# A nanobody against a Chryseobacterium DUF1573 protein

The target was a DUF1573 domain-containing protein from an unclassified Chryseobacterium.

Target sequence: MKNLKITALLAVLAFSPFYANVISETPSFAKVIADAIKWNKESIDVGNIPQGKPKLIRFEFTNTTSKPIIIQNVAPSCGCTTADYTKTPIQPGKKGFVEASYNAAATGAFMKTVNVTTSESKTPKTLSFKGVVI

Starting nanobody, numbered sequentially along the chain: QVQLVESGGALVQPGGSLRLSCAASGFTLSSVSNRWYRQAPGKEREWVAGMSGGGGDTSYEDSVKGRFTISRDDARNTVYLQMNSLKPEDTAVYYCNVNLGSEYWGQGTQVTVSS

Here is the predicted structure of the unmutated complex.
């Protein structure tokens, strides 16, 4: 009967569900290989901007890890910059953001940074933006 | 209470123009950042443009830079998205968004770019 044929095919256990399951396990379960988040841009050049008109700069990242990520702190390099960011946990595969508002009070070339601390790293991530106030 | 109402979505031909409006009530738009998002069929909602409160500093997603302009009329408590040189890829439901401790979204307005 069919059941005896299935039993007689146990030599196929070298190709058994255990081994076939191992072989057929896809690397998609390990889609998050790097334990670091992926930023779209880490440095943004805003070009020439007018004096006294604040400039909004947006950075985005994708949570490429297998765990939720929380943005714990966002620290601009100077009082000339304020920041906003995703306040809720960023689930695996989802995006978070950091926005910097630069006041553009001083003329001339500038390069400023924003340090981002997340739940996935003790070392802050440095994002930068630059341009020329005219 | 706090409310965002988008309008101005329409069917337009490629190369056409459209202006979206988002009327806010229950708070002052200029006190917080104002954001436009869009969601195309089968895709995640994506950020399009933002405007900070106060001074009105702006930022745009790369694919819309030079074509879209965010602006705000503080007297009418309304934020706009002027969309020029529209492409089929701009077809989406467009949402406005603010954060007042909690996130608020409008109902969305449909933009369809098709010949």
């Amino acid at each position: 009967m069919k059941n005896l044929k299935i039993t007689a095919l146990l030599a196929v256990l070298a190709f058994s569900p255990f081994y076939a399951n191992v072989i057929s396990e896809t690397p998609s379960f390990a889609k998050v290989i790097a334990d670091a988040i992926k930023w779209n841009k880490e440095s943004i050049d805003v070009g020439n901007i007018p004096q006294g008109k604040p400039k909004l700069i947006r950075f985005e990242f994708t949570n490429t890890t297998s765990k939720p990520i929380i943005i714990q702190n966002v620290a601009p390099s100077c009082g000339c910059t304020t920041a906003d960011y995703t306040k809720t946990p960023i689930q695996p595969g989802k995006k978070g953001f950091v926005e910097a508002s630069y006041n553009a009070a001083a003329t001339g070339a500038f390069m400023k940074t924003v340090n981002v601390t997340t739940s996935e790293s003790k070392t802050p991530k440095t994002l930068s933006f630059k341009g020329v106030v005219i | 209470q706090v409310q965002l109402v988008e309008s101005g979505g329409a069917l337009v031909q490629p190369g056409g123009s459209l202006r979206l409006s988002c009327a806010a009530s229950g708070f002052t738009l200029s006190s917080v950042s104002n954001r436009w998002y869009r969601q195309a069929p089968g895709k995640e909602r994506e950020w399009v443009a933002g405007m900070s409160g106060g001074g009105g500093d702006t930022s745009y997603e790369d694919s819309v830079k030079g074509r879209f302009t965010i602006s705000r009329d503080d007297a009418r408590n309304t934020v706009y998205l002027q969309m020029n040189s529209l492409k089929p890829e701009d077809t989406a439901v467009y949402y406005c968004n603010v954060n007042l401790g909690s996130e608020y979204w409008g109902q969305g307005t449909q933009v369809t770019v098709s010949s």

All structures and outcomes here were computed by structure prediction, not measured in an assay.

## Trial 1: S59W

The binder's S59, in CDR2, had no assignable contacts, since the starting design lacked a reliable pose. With tryptophan there, predicted binding was reduced. The placement remained uncertain, leaving no structural explanation.

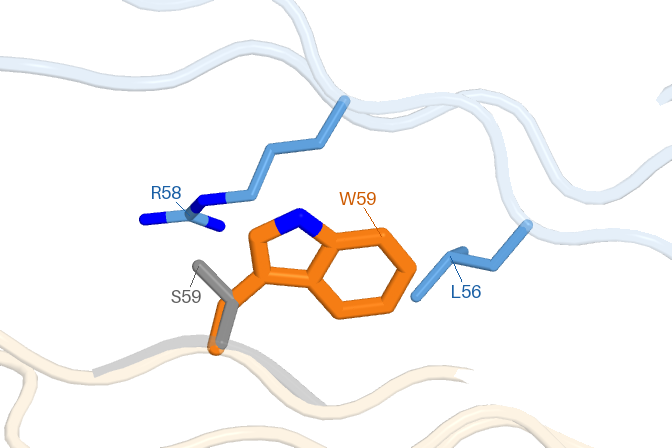
S59W near target L56 and R58, with the old binder laid onto the new pose; in the close-ups the old side chain is gray, the new one orange and target residues blue. Throughout, dashed lines are the polar contacts of just the one model drawn; the discussion ignores those that don't recur across predictions.

## Trial 2: R35Q

Glutamine replaced the binder's R35 in CDR1, whose partners were likewise unknown. The predicted effect was negative. A positive charge was removed, but without a dependable pose the loss could not be traced to a contact.

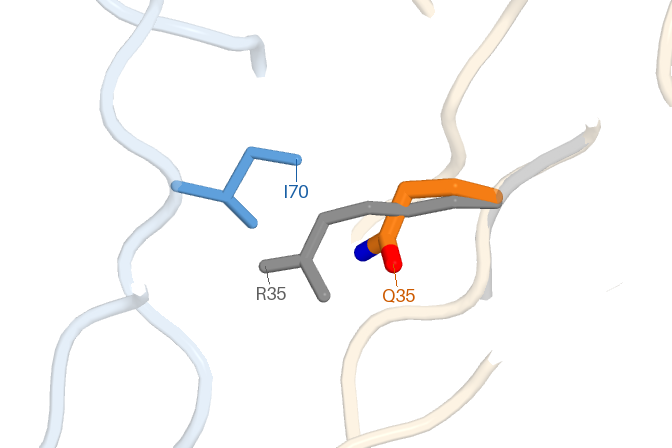
R35Q near target I70, with the old binder laid onto the new pose.

## Trial 3: S52Y

The binder's small CDR2 residue S52, also without defined contacts, became tyrosine. Computed binding went down. The aromatic ring brought no settled pose, and the cause was unclear.

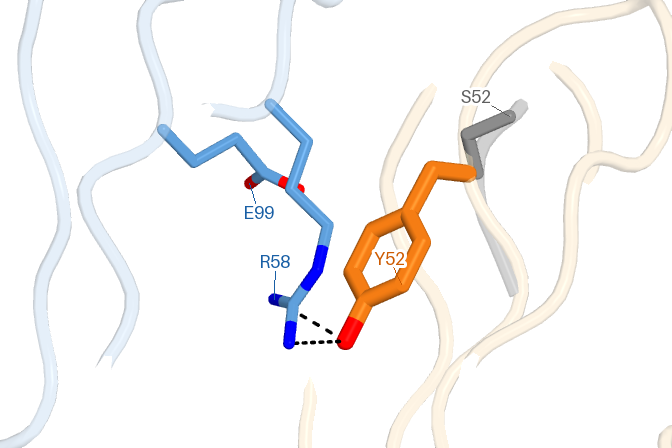
S52Y near target R58 and E99, with the old binder laid onto the new pose.

## Trial 4: G55N

Asparagine added a polar side chain at the binder's G55, in a run of CDR2 glycines with no known partners. The change was predicted to be damaging. Neither version docked convincingly, so contacts offered no reason.

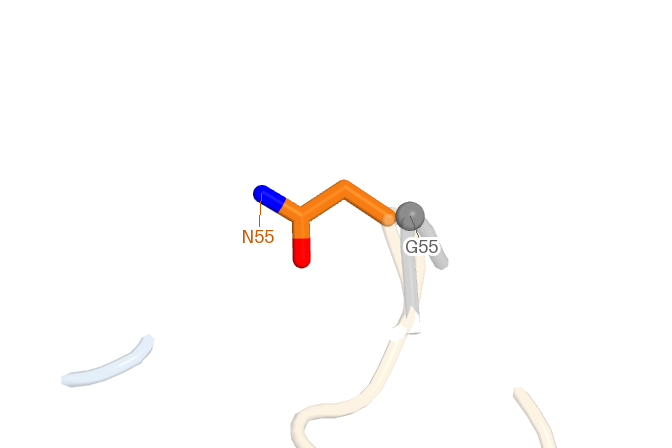
G55N, with the old binder laid onto the new pose and no target residue close enough to draw.

## Trial 5: G54K

The neighboring binder glycine, G54, equally unplaced, became lysine. Predicted binding was improved, and this variant became the parent sequence. The lysine made no consistent contact with the target, so any benefit was probably indirect, perhaps through the shape or charge of the loop.

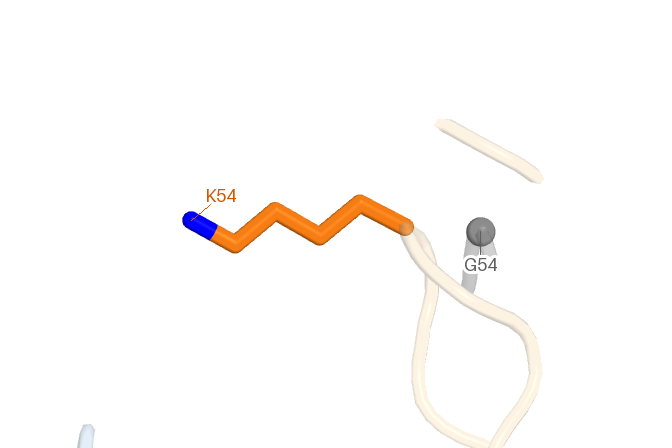
G54K, with no target residue close enough to draw.

## Trial 6: S52D

In the new parent sequence, the binder's S52 only grazed target L56. Substituting aspartate gave a large predicted loss. The complex no longer had a reliable pose, suggesting that this arrangement of CDR2 could not accommodate the carboxylate.

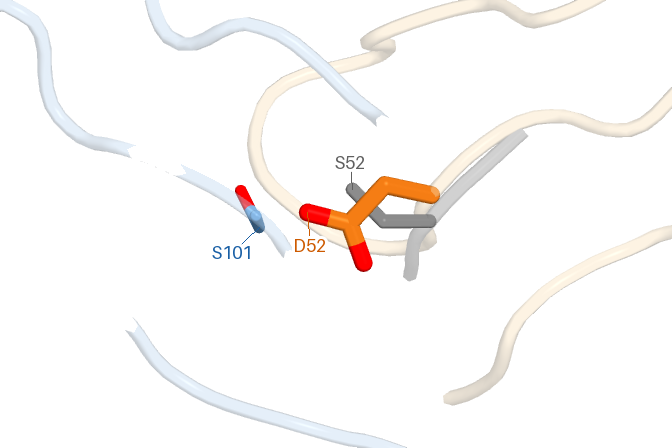
S52D beside target S101.

## Trial 7: S59Y

The binder's S59 lay against target L56 and hydrogen-bonded to its backbone. With tyrosine in its place, computed binding went down sharply and the pose became uncertain. Together with the tryptophan result, this suggested that a large aromatic ring fitted poorly here.

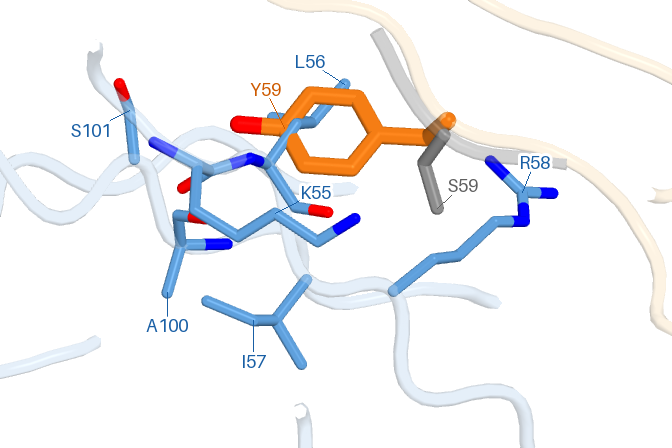
S59Y amid target K55, L56, I57, R58, A100 and S101, with the variant laid onto the earlier design's pose.

## Trial 8: D57L

The binder's D57, in CDR2, rested against target P54, K55 and L56 and hydrogen-bonded to target S101. Leucine was predicted to be highly damaging. No trustworthy pose remained, plausibly because a hydrocarbon side chain could not replace the aspartate's polar interactions.

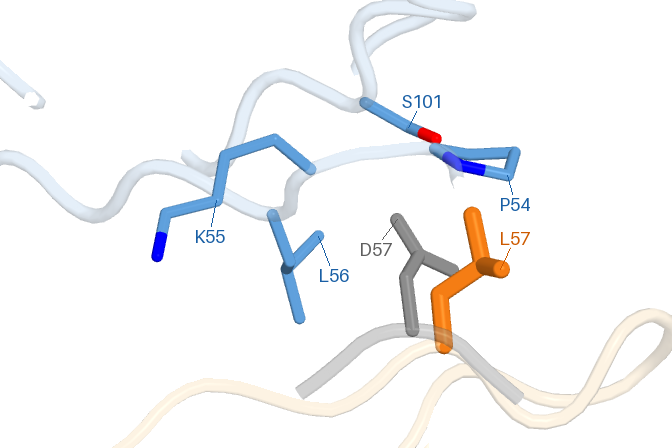
D57L among target P54, K55, L56 and S101.

## Trial 9: S59L

Leucine replaced the binder's S59, which touched target L56 and bonded to its backbone. The result was a large predicted gain, making G54K+S59L the parent sequence.

L59 gave up the hydrogen bond but lay along target L56, I57 and R58. Its branched aliphatic side chain probably covered this strand better than serine, without the bulk of a ring. Elsewhere, binder D57 traded its contacts with target P54 and S101 for a salt bridge to target K55. Binder S52 settled against target L56 and binder E44 against target K94, while binder D62 lost a salt bridge to target K41.

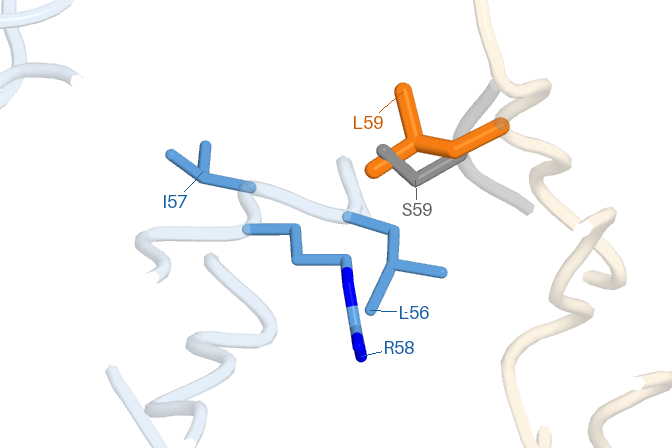
S59L against target L56, I57 and R58.

## Trial 10: D57N

The binder's D57 now touched target K55 and L56, forming a salt bridge with the first and a backbone hydrogen bond with the second. Changing it to asparagine greatly reduced predicted binding.

N57 instead contacted target K53 and P54, bonding to the P54 backbone. A new hydrogen bond from binder Y37 to target R58 did not compensate. Since asparagine is close to aspartate in size, the missing charge was the likely cause.

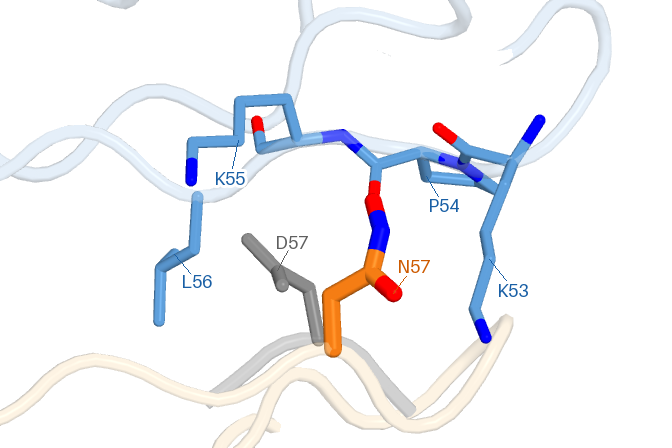
D57N near target K53, P54, K55 and L56.

## Trial 11: S52D

Aspartate again replaced the binder's S52, which now packed against target L56. The predicted effect was positive, and the parent sequence became S52D+G54K+S59L.

D52 kept the L56 contact and added a hydrogen bond to target S101, while binder E103 gained one to the backbone of target T88. The only sequence difference from trial 6 was S59L, which may have positioned CDR2 so that the carboxylate could find a partner.

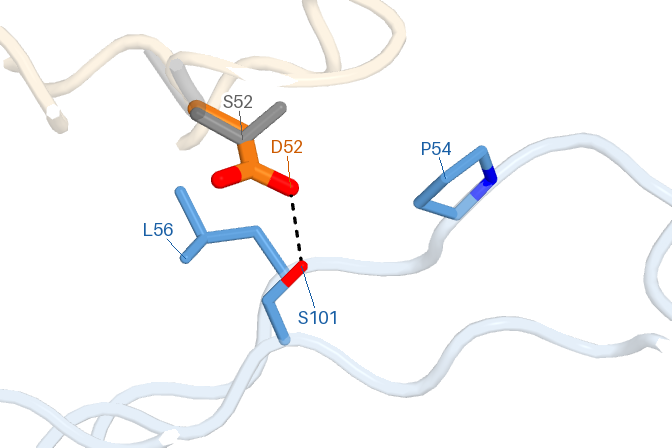
S52D with target P54, L56 and S101.

## Trial 12: G55D

The binder's G55 made only glancing contact with target K53 and P54. Aspartate here caused a large predicted loss.

D55 remained just as peripheral and formed no salt bridge. Binder D52 lost its packing on target L56, and binder E103 its bond to the target T88 backbone. As asparagine had also fared worse, the loop may have needed glycine's backbone freedom.

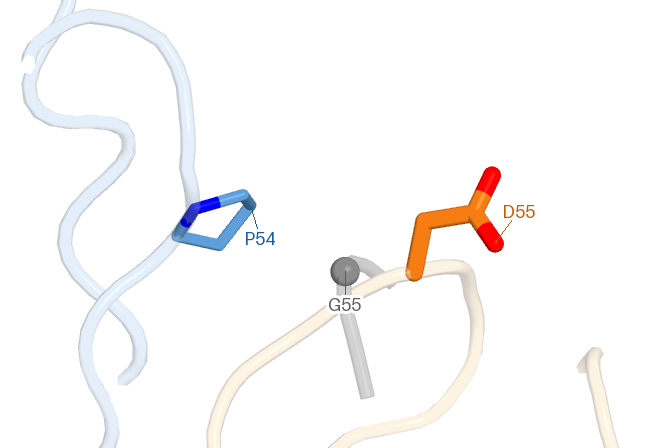
G55D near target P54.

## Trial 13: D57E

Glutamate lengthened the binder's D57 by one methylene, at the position that paired with target K55 and bonded to the target L56 backbone. Computed binding went down steeply.

E57 shifted to target K53 and P54, forming its salt bridge with K53. Binder E103 also lost its packing on target K87 and its bond to the target T88 backbone. Charge alone was apparently insufficient, and the shorter reach of aspartate seemed to matter too.

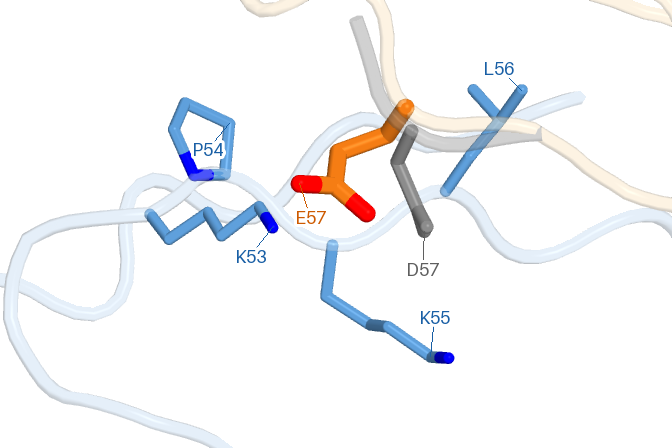
D57E near target K53, P54, K55 and L56.

## Trial 14: S33N

The binder's S33, in CDR1, brushed target L56 and E99. Asparagine was predicted to be tolerated, with essentially no change, and the parent sequence was kept. N33 hydrogen-bonded to target E99, and binder R35 gained packing on the same residue. The new bond may merely have offset the cost of displacing water from polar groups.

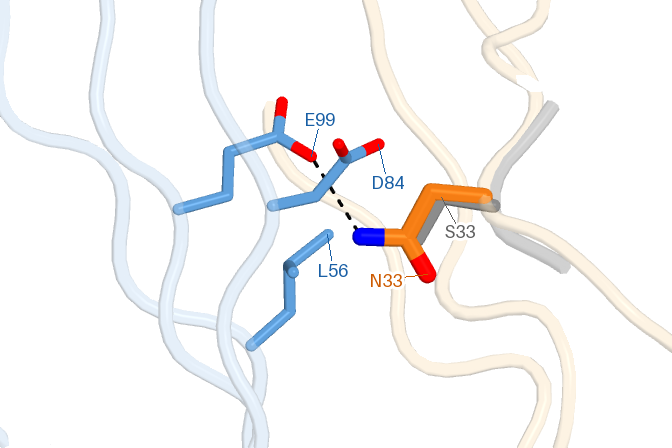
S33N with target L56, D84 and E99.

## Trial 15: G101D

The binder's G101, in CDR3, lightly touched target K87. With aspartate, predicted binding was about unchanged, and the change was not carried forward. D101 found no lasting partner despite the nearby lysine, and probably stayed exposed to solvent.

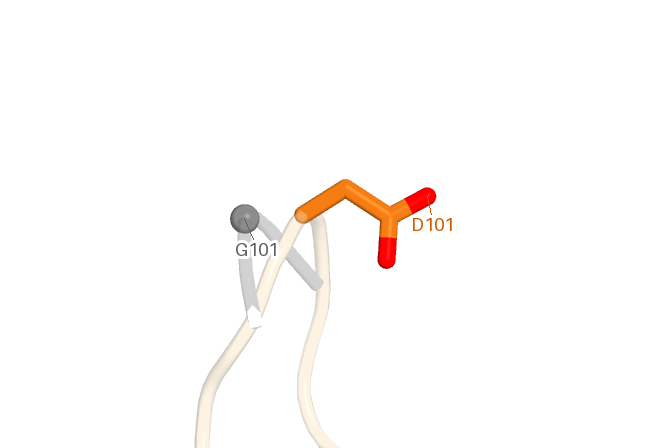
G101D, with no target residue close enough to draw.

## Trial 16: D57M

Flexible, nonpolar methionine replaced the binder's D57, the partner of target K55 and L56. The predicted effect was strongly negative.

M57 touched target P54 and L56 but made neither the salt bridge nor the hydrogen bond. In CDR3, binder N99 lost its contacts with target D84, and binder E103 its bond to the target K87 backbone. The aspartate thus seemed to help position the whole binder.

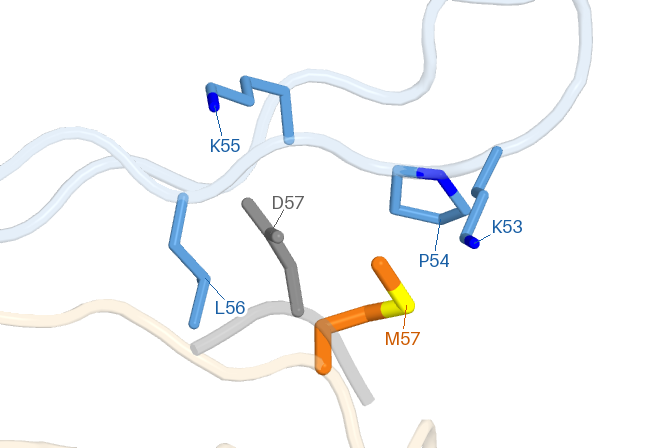
D57M near target K53, P54, K55 and L56.

## Trial 17: G50P

The binder's G50, at the start of CDR2, lay at the edge of contact with target L56. Proline was predicted to be severely damaging, and no reliable pose survived. Its ring restricts the backbone and removes an amide hydrogen, either of which could have distorted the approach to the loop.

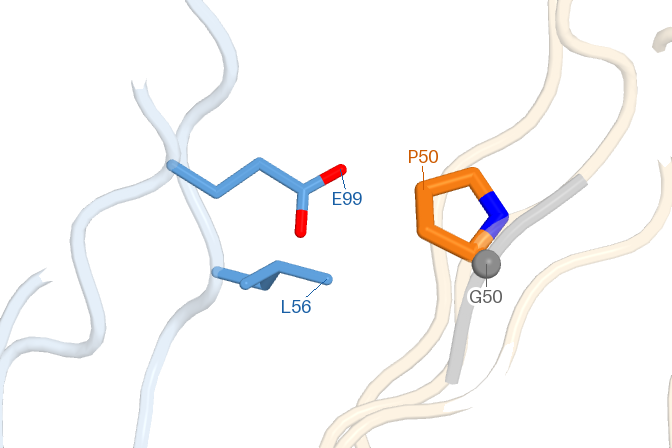
G50P near target L56 and E99.

## The best design and what the predictions favored

The best design was S52D+G54K+S59L, with a confidently modelled interface and a large predicted gain over the start.

Final sequence: QVQLVESGGALVQPGGSLRLSCAASGFTLSSVSNRWYRQAPGKEREWVAGMDGKGGDTLYEDSVKGRFTISRDDARNTVYLQMNSLKPEDTAVYYCNVNLGSEYWGQGTQVTVSS

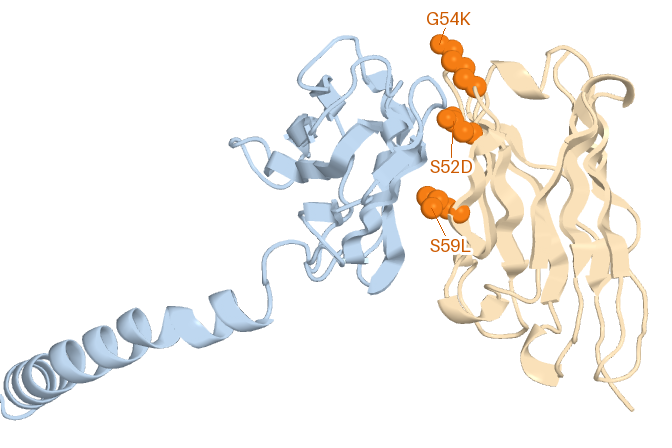
The final complex, with the target pale blue, the binder pale orange and the side chains that differ from the start as orange spheres.

The predictions favored a CDR2 fitted closely to target K55 through R58. Binder position 59 did best with aliphatic leucine along target L56, I57 and R58. Position 57 called for aspartate, whose short acidic side chain engaged target K55 and the L56 backbone. Aspartate at binder position 52 bonded to target S101, but helped only with L59 present. Lysine at binder position 54 was favored without a clear contact.

Unchanged binder residues completed the modelled interface. R35 formed salt bridges with target D84 and E99 and packed on target F97, despite lying near the like-charged target R58. In the framework, W47 lay against target R58 and E44 paired with target K94. In CDR3, polar N99 and E103 hydrogen-bonded to target D84, Y85, K87 and T88, largely through the target's backbone. Of these binder residues, only R35 was varied, and only before a reliable pose existed.

The added polar groups at binder positions 33 and 101 brought no predicted benefit. The predictions argued against aromatic rings at binder positions 52 and 59, glutamine at 35, neutral or longer side chains at 57, proline at 50, and asparagine or aspartate in place of the glycine at 55.